Side-chain replacements in a nanobody against a Geomonas sulfate transporter

The target, a sulfate transporter from Geomonas or possibly one domain of it: MDELTIESWQDPAAPGALGMKLTGSVTIAQAAGLKDELVAALGKGKDLKLDVSQVSEIDLTGLQLLEATHRSATLAGKLFCLEIGGNRAYLDTVEAAGFRRHMGCKHDTKNTCIWVGGDY

The starting binder, a nanobody of 114 residues: QVQLVESGGGLVQAGGSLRLSCAASGSDLSFYRTGWYRQAPGKQRELVAAITLFGRITYADSVKGRFTLSRDNAKNTVYLQMNSLKPEDTAVYYCNVAGSRNYWGQGTQVTVSS

In silico complex, binder last:
Amino acid sequence: MDELTIESWQDPAAPGALGMKLTGSVTIAQAAGLKDELVAALGKGKDLKLDVSQVSEIDLTGLQLLEATHRSATLAGKLFCLEIGGNRAYLDTVEAAGFRRHMGCKHDTKNTCIWVGGDY
Amino acid sequence: QVQLVESGGGLVQAGGSLRLSCAASGSDLSFYRTGWYRQAPGKQRELVAAITLFGRITYADSVKGRFTLSRDNAKNTVYLQMNSLKPEDTAVYYCNVAGSRNYWGQGTQVTVSS
């Protein structure tokens, strides 16, 4: 049974931001629960820092959820930033699925496009 | 746009200390991987120290135990405290903010004399 643990806290470095850490699997089985947590975080009107360094696997559904979160944050004028921590399972999947970008999207006014950078 | 202003470089004797500062405007540093790189003449630019979104700090092996990176959120500034300086630390030190784009300061010269 693949599992996902979601931790969240008020970011001590940025009071207007919520920190979240994902540990485990981010796949279709976990998508509804994770979506609810991400929607709740953005609904509070806060910026969001998401730590994916301990994600052991992610599928296309997980990547599409991150993209939807990125777009929703951008439309709301909020930051959505990832800490990847050199996670090869994550980075390899992003590249294999074709989500990797070399430049931010045209709406990347905050320099936070989640698909740019990383050590692929 | 992000602007980065470095200060605190200079000439110091081996064994001495310097404190570099990088003040940022245009972005809250706590949302970006931020740190210091250095480039000695004839060498490639190398990472010295970086702090992540969640405050995790990484140091190059050559400076570990001697240099300390810190961030003052109220001043939107990162600091590099450099102790026990060696002639090998002589370089131009650059502040970096890493996001979709990398932003760099103008550089500040650190020269350590023997």

The site combines a strand surface, including target W9, G19, K49, D51, C81 and E83, with loops around target A13 and from D108 to V116. The binder's CDR2 lies on the strands, CDR3 meets the loop around N111, and CDR1 reaches both regions. Numbering is sequential along each chain and follows no antibody scheme.

All structures and binding effects described here are computed, not measured. Each step alters the incumbent, the best design so far, and is compared with it.

The first step is F31→V + F54→Y. Binder F31, in CDR1, rests against target A14, A17, D47, K49, L79 and C81. Binder F54, in CDR2, lies on target W9, G19, K49, L50, D51 and E83, with a backbone hydrogen bond to E83. The variant is thought to be far less able to bind, and the starting design stays. No reliable pose emerges. Valine may underfill one site, or tyrosine's hydroxyl may crowd the other, but the effects cannot be separated.

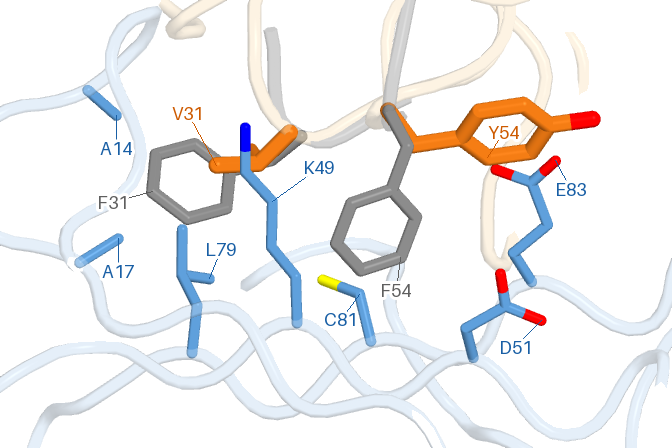
F31→V + F54→Y laid onto the earlier pose near target A14, K49, C81 and E83, with old side chains gray, new ones orange and target residues blue. Here and below, any dashes link polar atoms that lie close in one sampled model; some don't hold up in repeat predictions, and the text doesn't count them.

Next comes F54→R + R101→L. Binder F54 covers the strands from target W9 to E83, while binder R101, in CDR3, hydrogen-bonds through its backbone to target N111. The predicted outcome is a steep decline in binding, and the pair is dropped. The binder cannot be placed with confidence. A flexible cation near target K49 may substitute poorly for a flat ring, though leucine could also contribute.

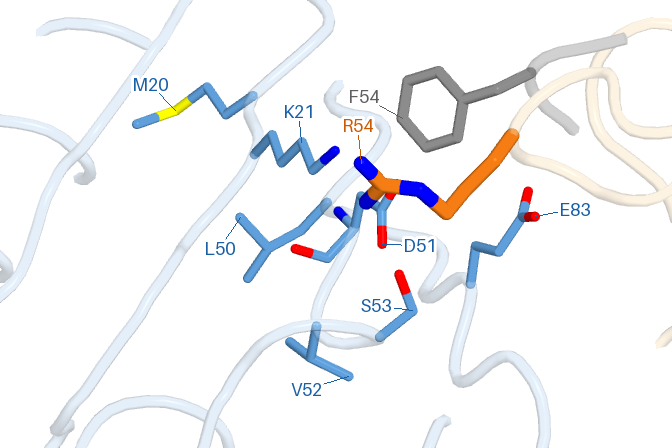
F54→R laid onto the earlier pose, near target K21, D51 and E83.

Y32→S replaces a CDR1 tyrosine that lies against target N111 and T112 and hydrogen-bonds to the backbone of K110. This likely disfavors complex formation strongly, so tyrosine stays. The complex has no dependable model. Serine keeps a hydroxyl, but probably cannot reach the same backbone or cover the loop.

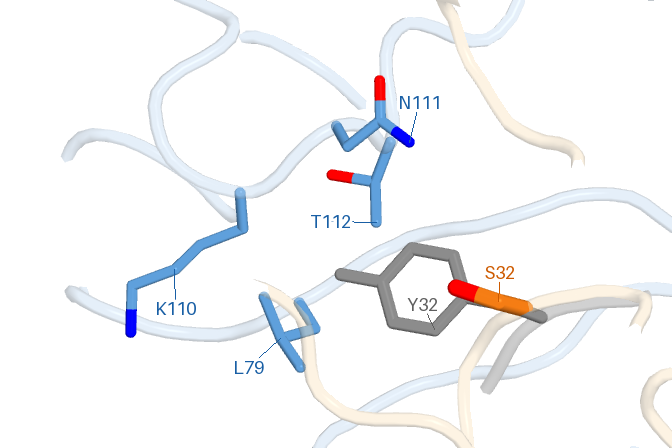
Y32→S beside target K110, N111 and T112.

With S30→R, the change falls on a CDR1 serine that touches target A13 and hydrogen-bonds to K49 through both side chain and backbone. The binder's predicted hold is looser, and serine is retained. Arginine keeps the backbone bond and touches target A14 instead, but the side-chain bond disappears. So do binder T52's hydrogen bond to target E83 and binder N73's contact with target A13. Trading a hydrogen-bond acceptor for a bulky cation beside lysine plausibly nudges the binder out of position.

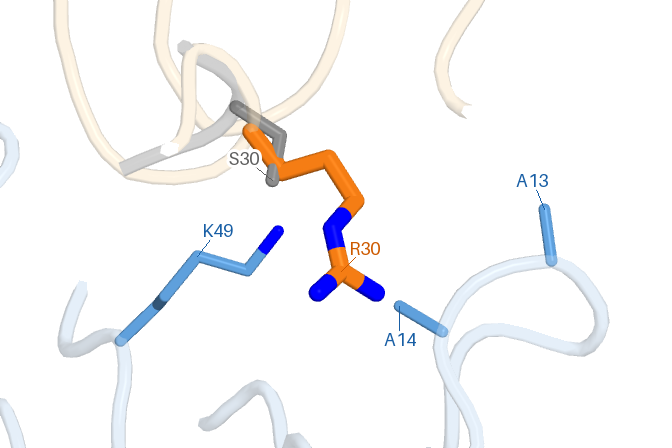
S30→R with target A13, A14 and K49.

R56→G removes the CDR2 side chain that forms a salt bridge with target E83. The variant is predicted to bind much more loosely than the incumbent and is set aside. Its placement is uncertain. Losing the charge pair is the simplest explanation, although glycine may also make the loop too flexible.

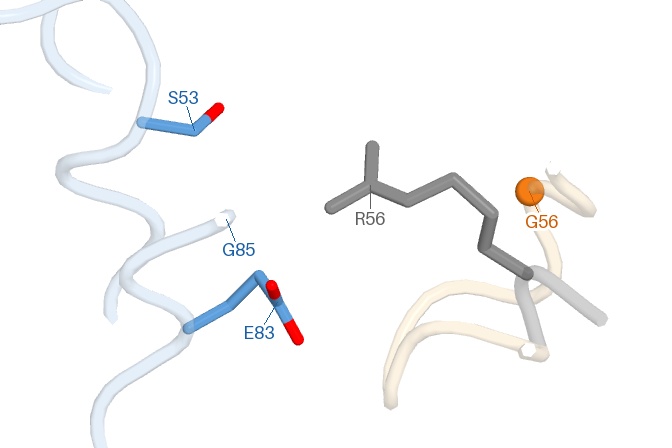
R56→G near target S53, E83 and G85.

F31→I changes only the binder ring seated between target A14, A17, K49 and L79. Per the model, this probably impairs recognition severely, and phenylalanine remains. No convincing pose is found. Isoleucine is also hydrophobic, so the site seems to need the ring's reach or flat shape.

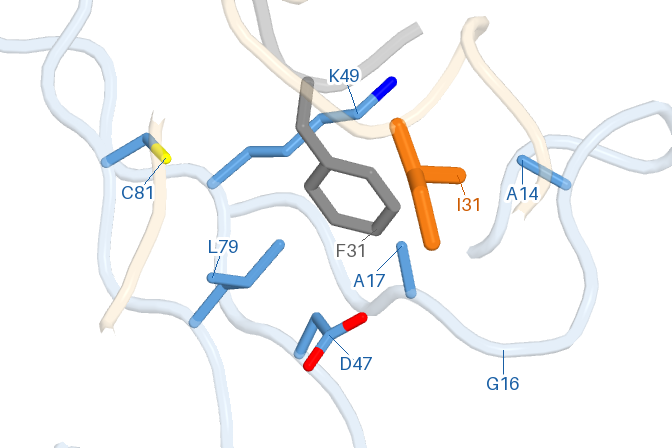
F31→I among target A14, A17, K49, L79 and C81.

L53→E replaces a CDR2 leucine nestled against target K49, C81, L82 and E83. It is thought to leave the binder much less able to bind, and is not kept. The geometry is unresolved. Glutamate could in principle pair with target K49, but partly burying a charge next to E83 probably costs more.

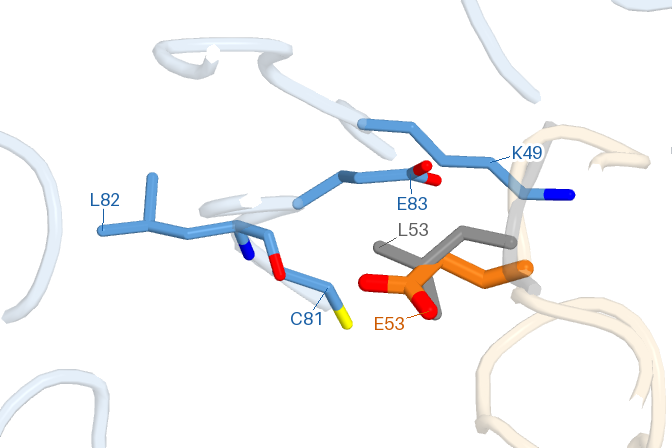
L53→E laid onto the earlier pose, with target K49, C81, L82 and E83.

Y32→N puts an amide in place of the binder ring that spans target K110 to T112. The expected result is a large decline in binding, leaving the incumbent in place. No trustworthy pose results. Like serine, asparagine can hydrogen-bond but is short, suggesting that polarity cannot replace tyrosine's length and surface.

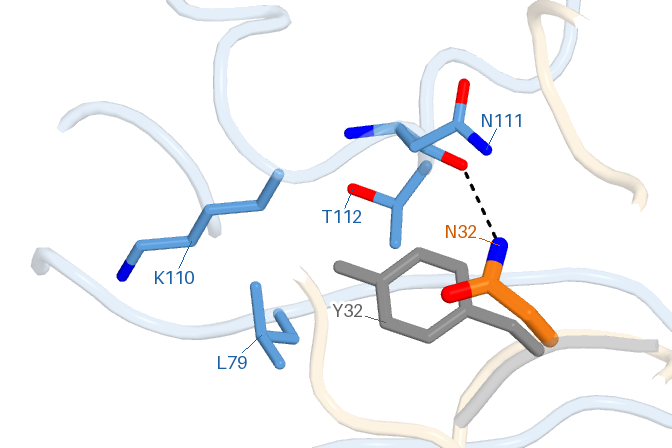
Y32→N beside target K110, N111 and T112.

G99→L adds a side chain to a CDR3 glycine that only grazes target N111. This likely works heavily against complex formation, so glycine stays. No clear binding arrangement appears, and the slight original contact does not explain the loss. Glycine may leave needed room or permit a backbone shape that positions binder S100.

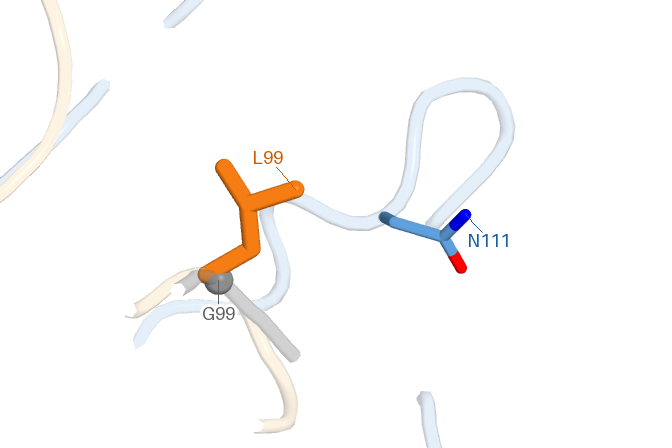
G99→L next to target N111.

F31→E puts a carboxylate where the binder's ring meets target A17, D47, K49 and L79. The modelled hold is far looser, and the replacement is discarded. The binder finds no settled position. Glutamate gives up nonpolar surface and would sit near target D47, which may outweigh any attraction to K49.

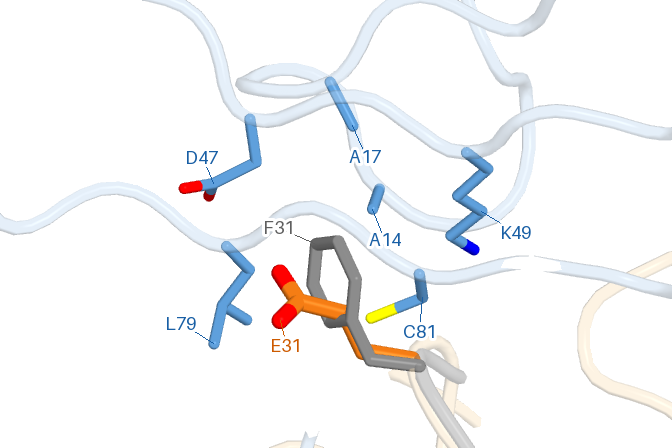
F31→E laid onto the earlier pose, near target A17, D47, K49 and L79.

F54→W enlarges the binder ring lying over target G19, between W9 and D51. This version is predicted to bind far more loosely, so F54 stays. It yields no credible pose. With the position now changed alone, aromatic character looks insufficient: the hollow over the glycine may fit a phenyl ring but not an indole.

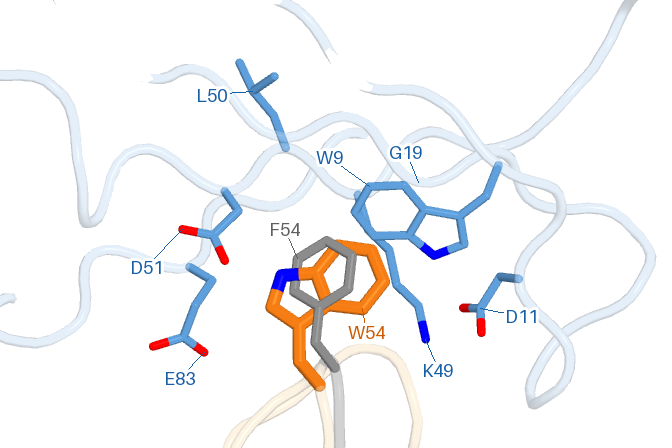
F54→W among target W9, G19, K49 and D51.

D28→S + F31→L alters a CDR1 aspartate that just brushes target A14, along with the binder ring that extends from A14 to C81. In the model, the pair probably damages recognition badly, and neither is adopted. The pose is again uncertain. Loss of the ring would fit the other results at binder position 31, but serine's share is unknown.

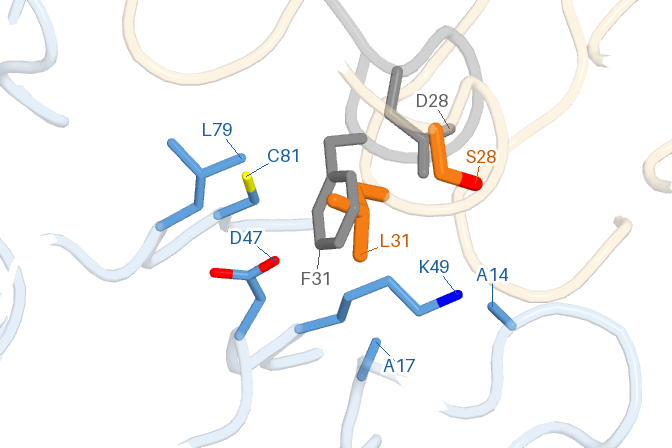
D28→S + F31→L near target A14, A17, K49 and L79.

R101→T changes the CDR3 residue whose backbone hydrogen-bonds to target N111. The variant is thought to be less able to bind, and arginine is kept. Threonine makes the same bond, so the contacts do not explain the decline. An effect on loop shape or overall charge is possible.

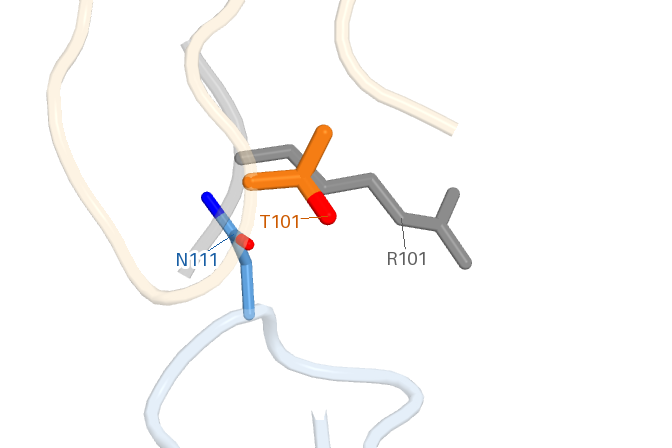
R101→T beside target N111.

L53→I moves the branch point of the binder side chain that rests on target K49, C81, L82 and E83. The predicted outcome is an improvement in binding, and this variant becomes the incumbent. Isoleucine keeps those contacts and adds a backbone hydrogen bond to target K49, while binder R56 now also packs against target E83. Branching closer to the backbone may seat CDR2 better while keeping the patch nonpolar.

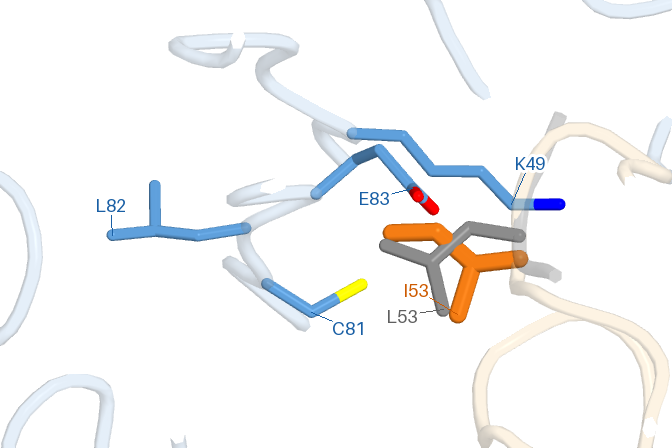
L53→I with target K49, C81, L82 and E83.

S100→Y is made on the I53 design. This CDR3 serine touches target N111 and V116 and hydrogen-bonds to D108, N111 and the backbone of C113. The replacement likely disfavors the complex strongly, so the I53 design stands. No pose is well supported. Serine appears to fit inside the target loop, where tyrosine would crowd its neighbors and carry its hydroxyl past the bonding partners.

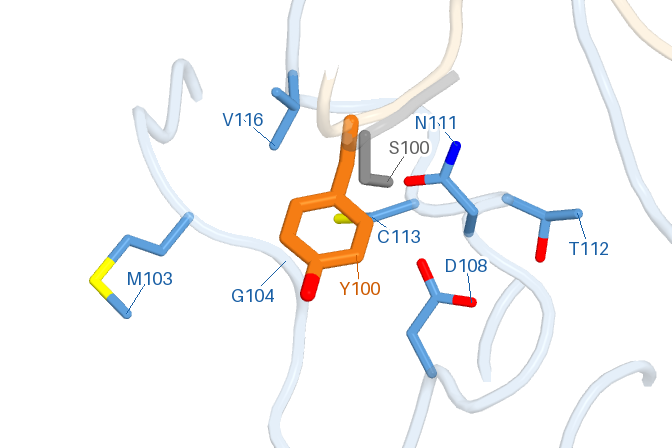
S100→Y among target D108, N111, C113 and V116.

I53→P + T58→R changes two CDR2 positions. Binder I53 touches target K49, C81, L82 and E83, with a backbone bond to K49, while binder T58 has no lasting target contact. The predicted hold is tighter, and both replacements are carried forward. Proline touches only target K49 and C81 and lacks that bond, and binder R56 loses its packing against target E83. However, binder R58 and R33 now both lie against target Y120, and binder F54 regains the backbone bond to target E83 seen at the start. Proline may stiffen the loop, and arginine's flat, charged end suits an aromatic face, but neither replacement can be credited alone.

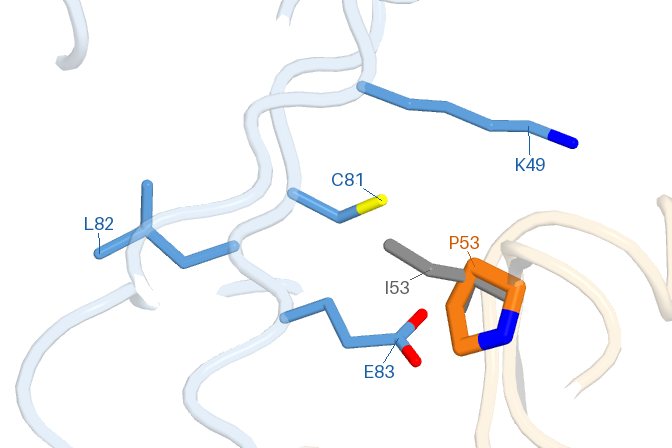
I53→P with target K49, C81, L82 and E83.

The best design overall carries L53→P + T58→R relative to the start: QVQLVESGGGLVQAGGSLRLSCAASGSDLSFYRTGWYRQAPGKQRELVAAITPFGRIRYADSVKGRFTLSRDNAKNTVYLQMNSLKPEDTAVYYCNVAGSRNYWGQGTQVTVSS

It is predicted to bind far better than the starting nanobody, although its modelled interface is only moderately certain.

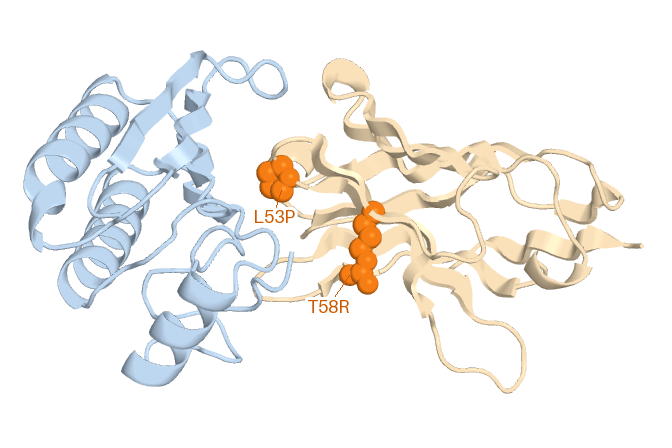
The whole final complex, with the target pale blue, the binder pale orange and the side chains that differ from the start as orange spheres.

Against this target, the predictions favor phenylalanine at binder positions 31 and 54, covering the patches around target A17 and G19, and tyrosine at 32, reaching the backbone of target K110. They favor small residues elsewhere: binder S30 bonding to target K49, and binder G99 and S100 at the target's N111 loop. Binder position 56 prefers arginine to glycine, and in the best design it pairs with target D51 and E83 despite the nearby positive charge of K21. Binder R101 is also worth keeping, for reasons that remain unclear.

The predicted gains lie in CDR2, with a compact nonpolar residue at binder position 53: isoleucine, or proline together with an arginine at 58 that reaches target Y120. The predictions argue against shrinking the binder's rings at 31 and 32, enlarging the one at 54, putting acid at 31 or 53, and adding bulk at 30, 99 or 100.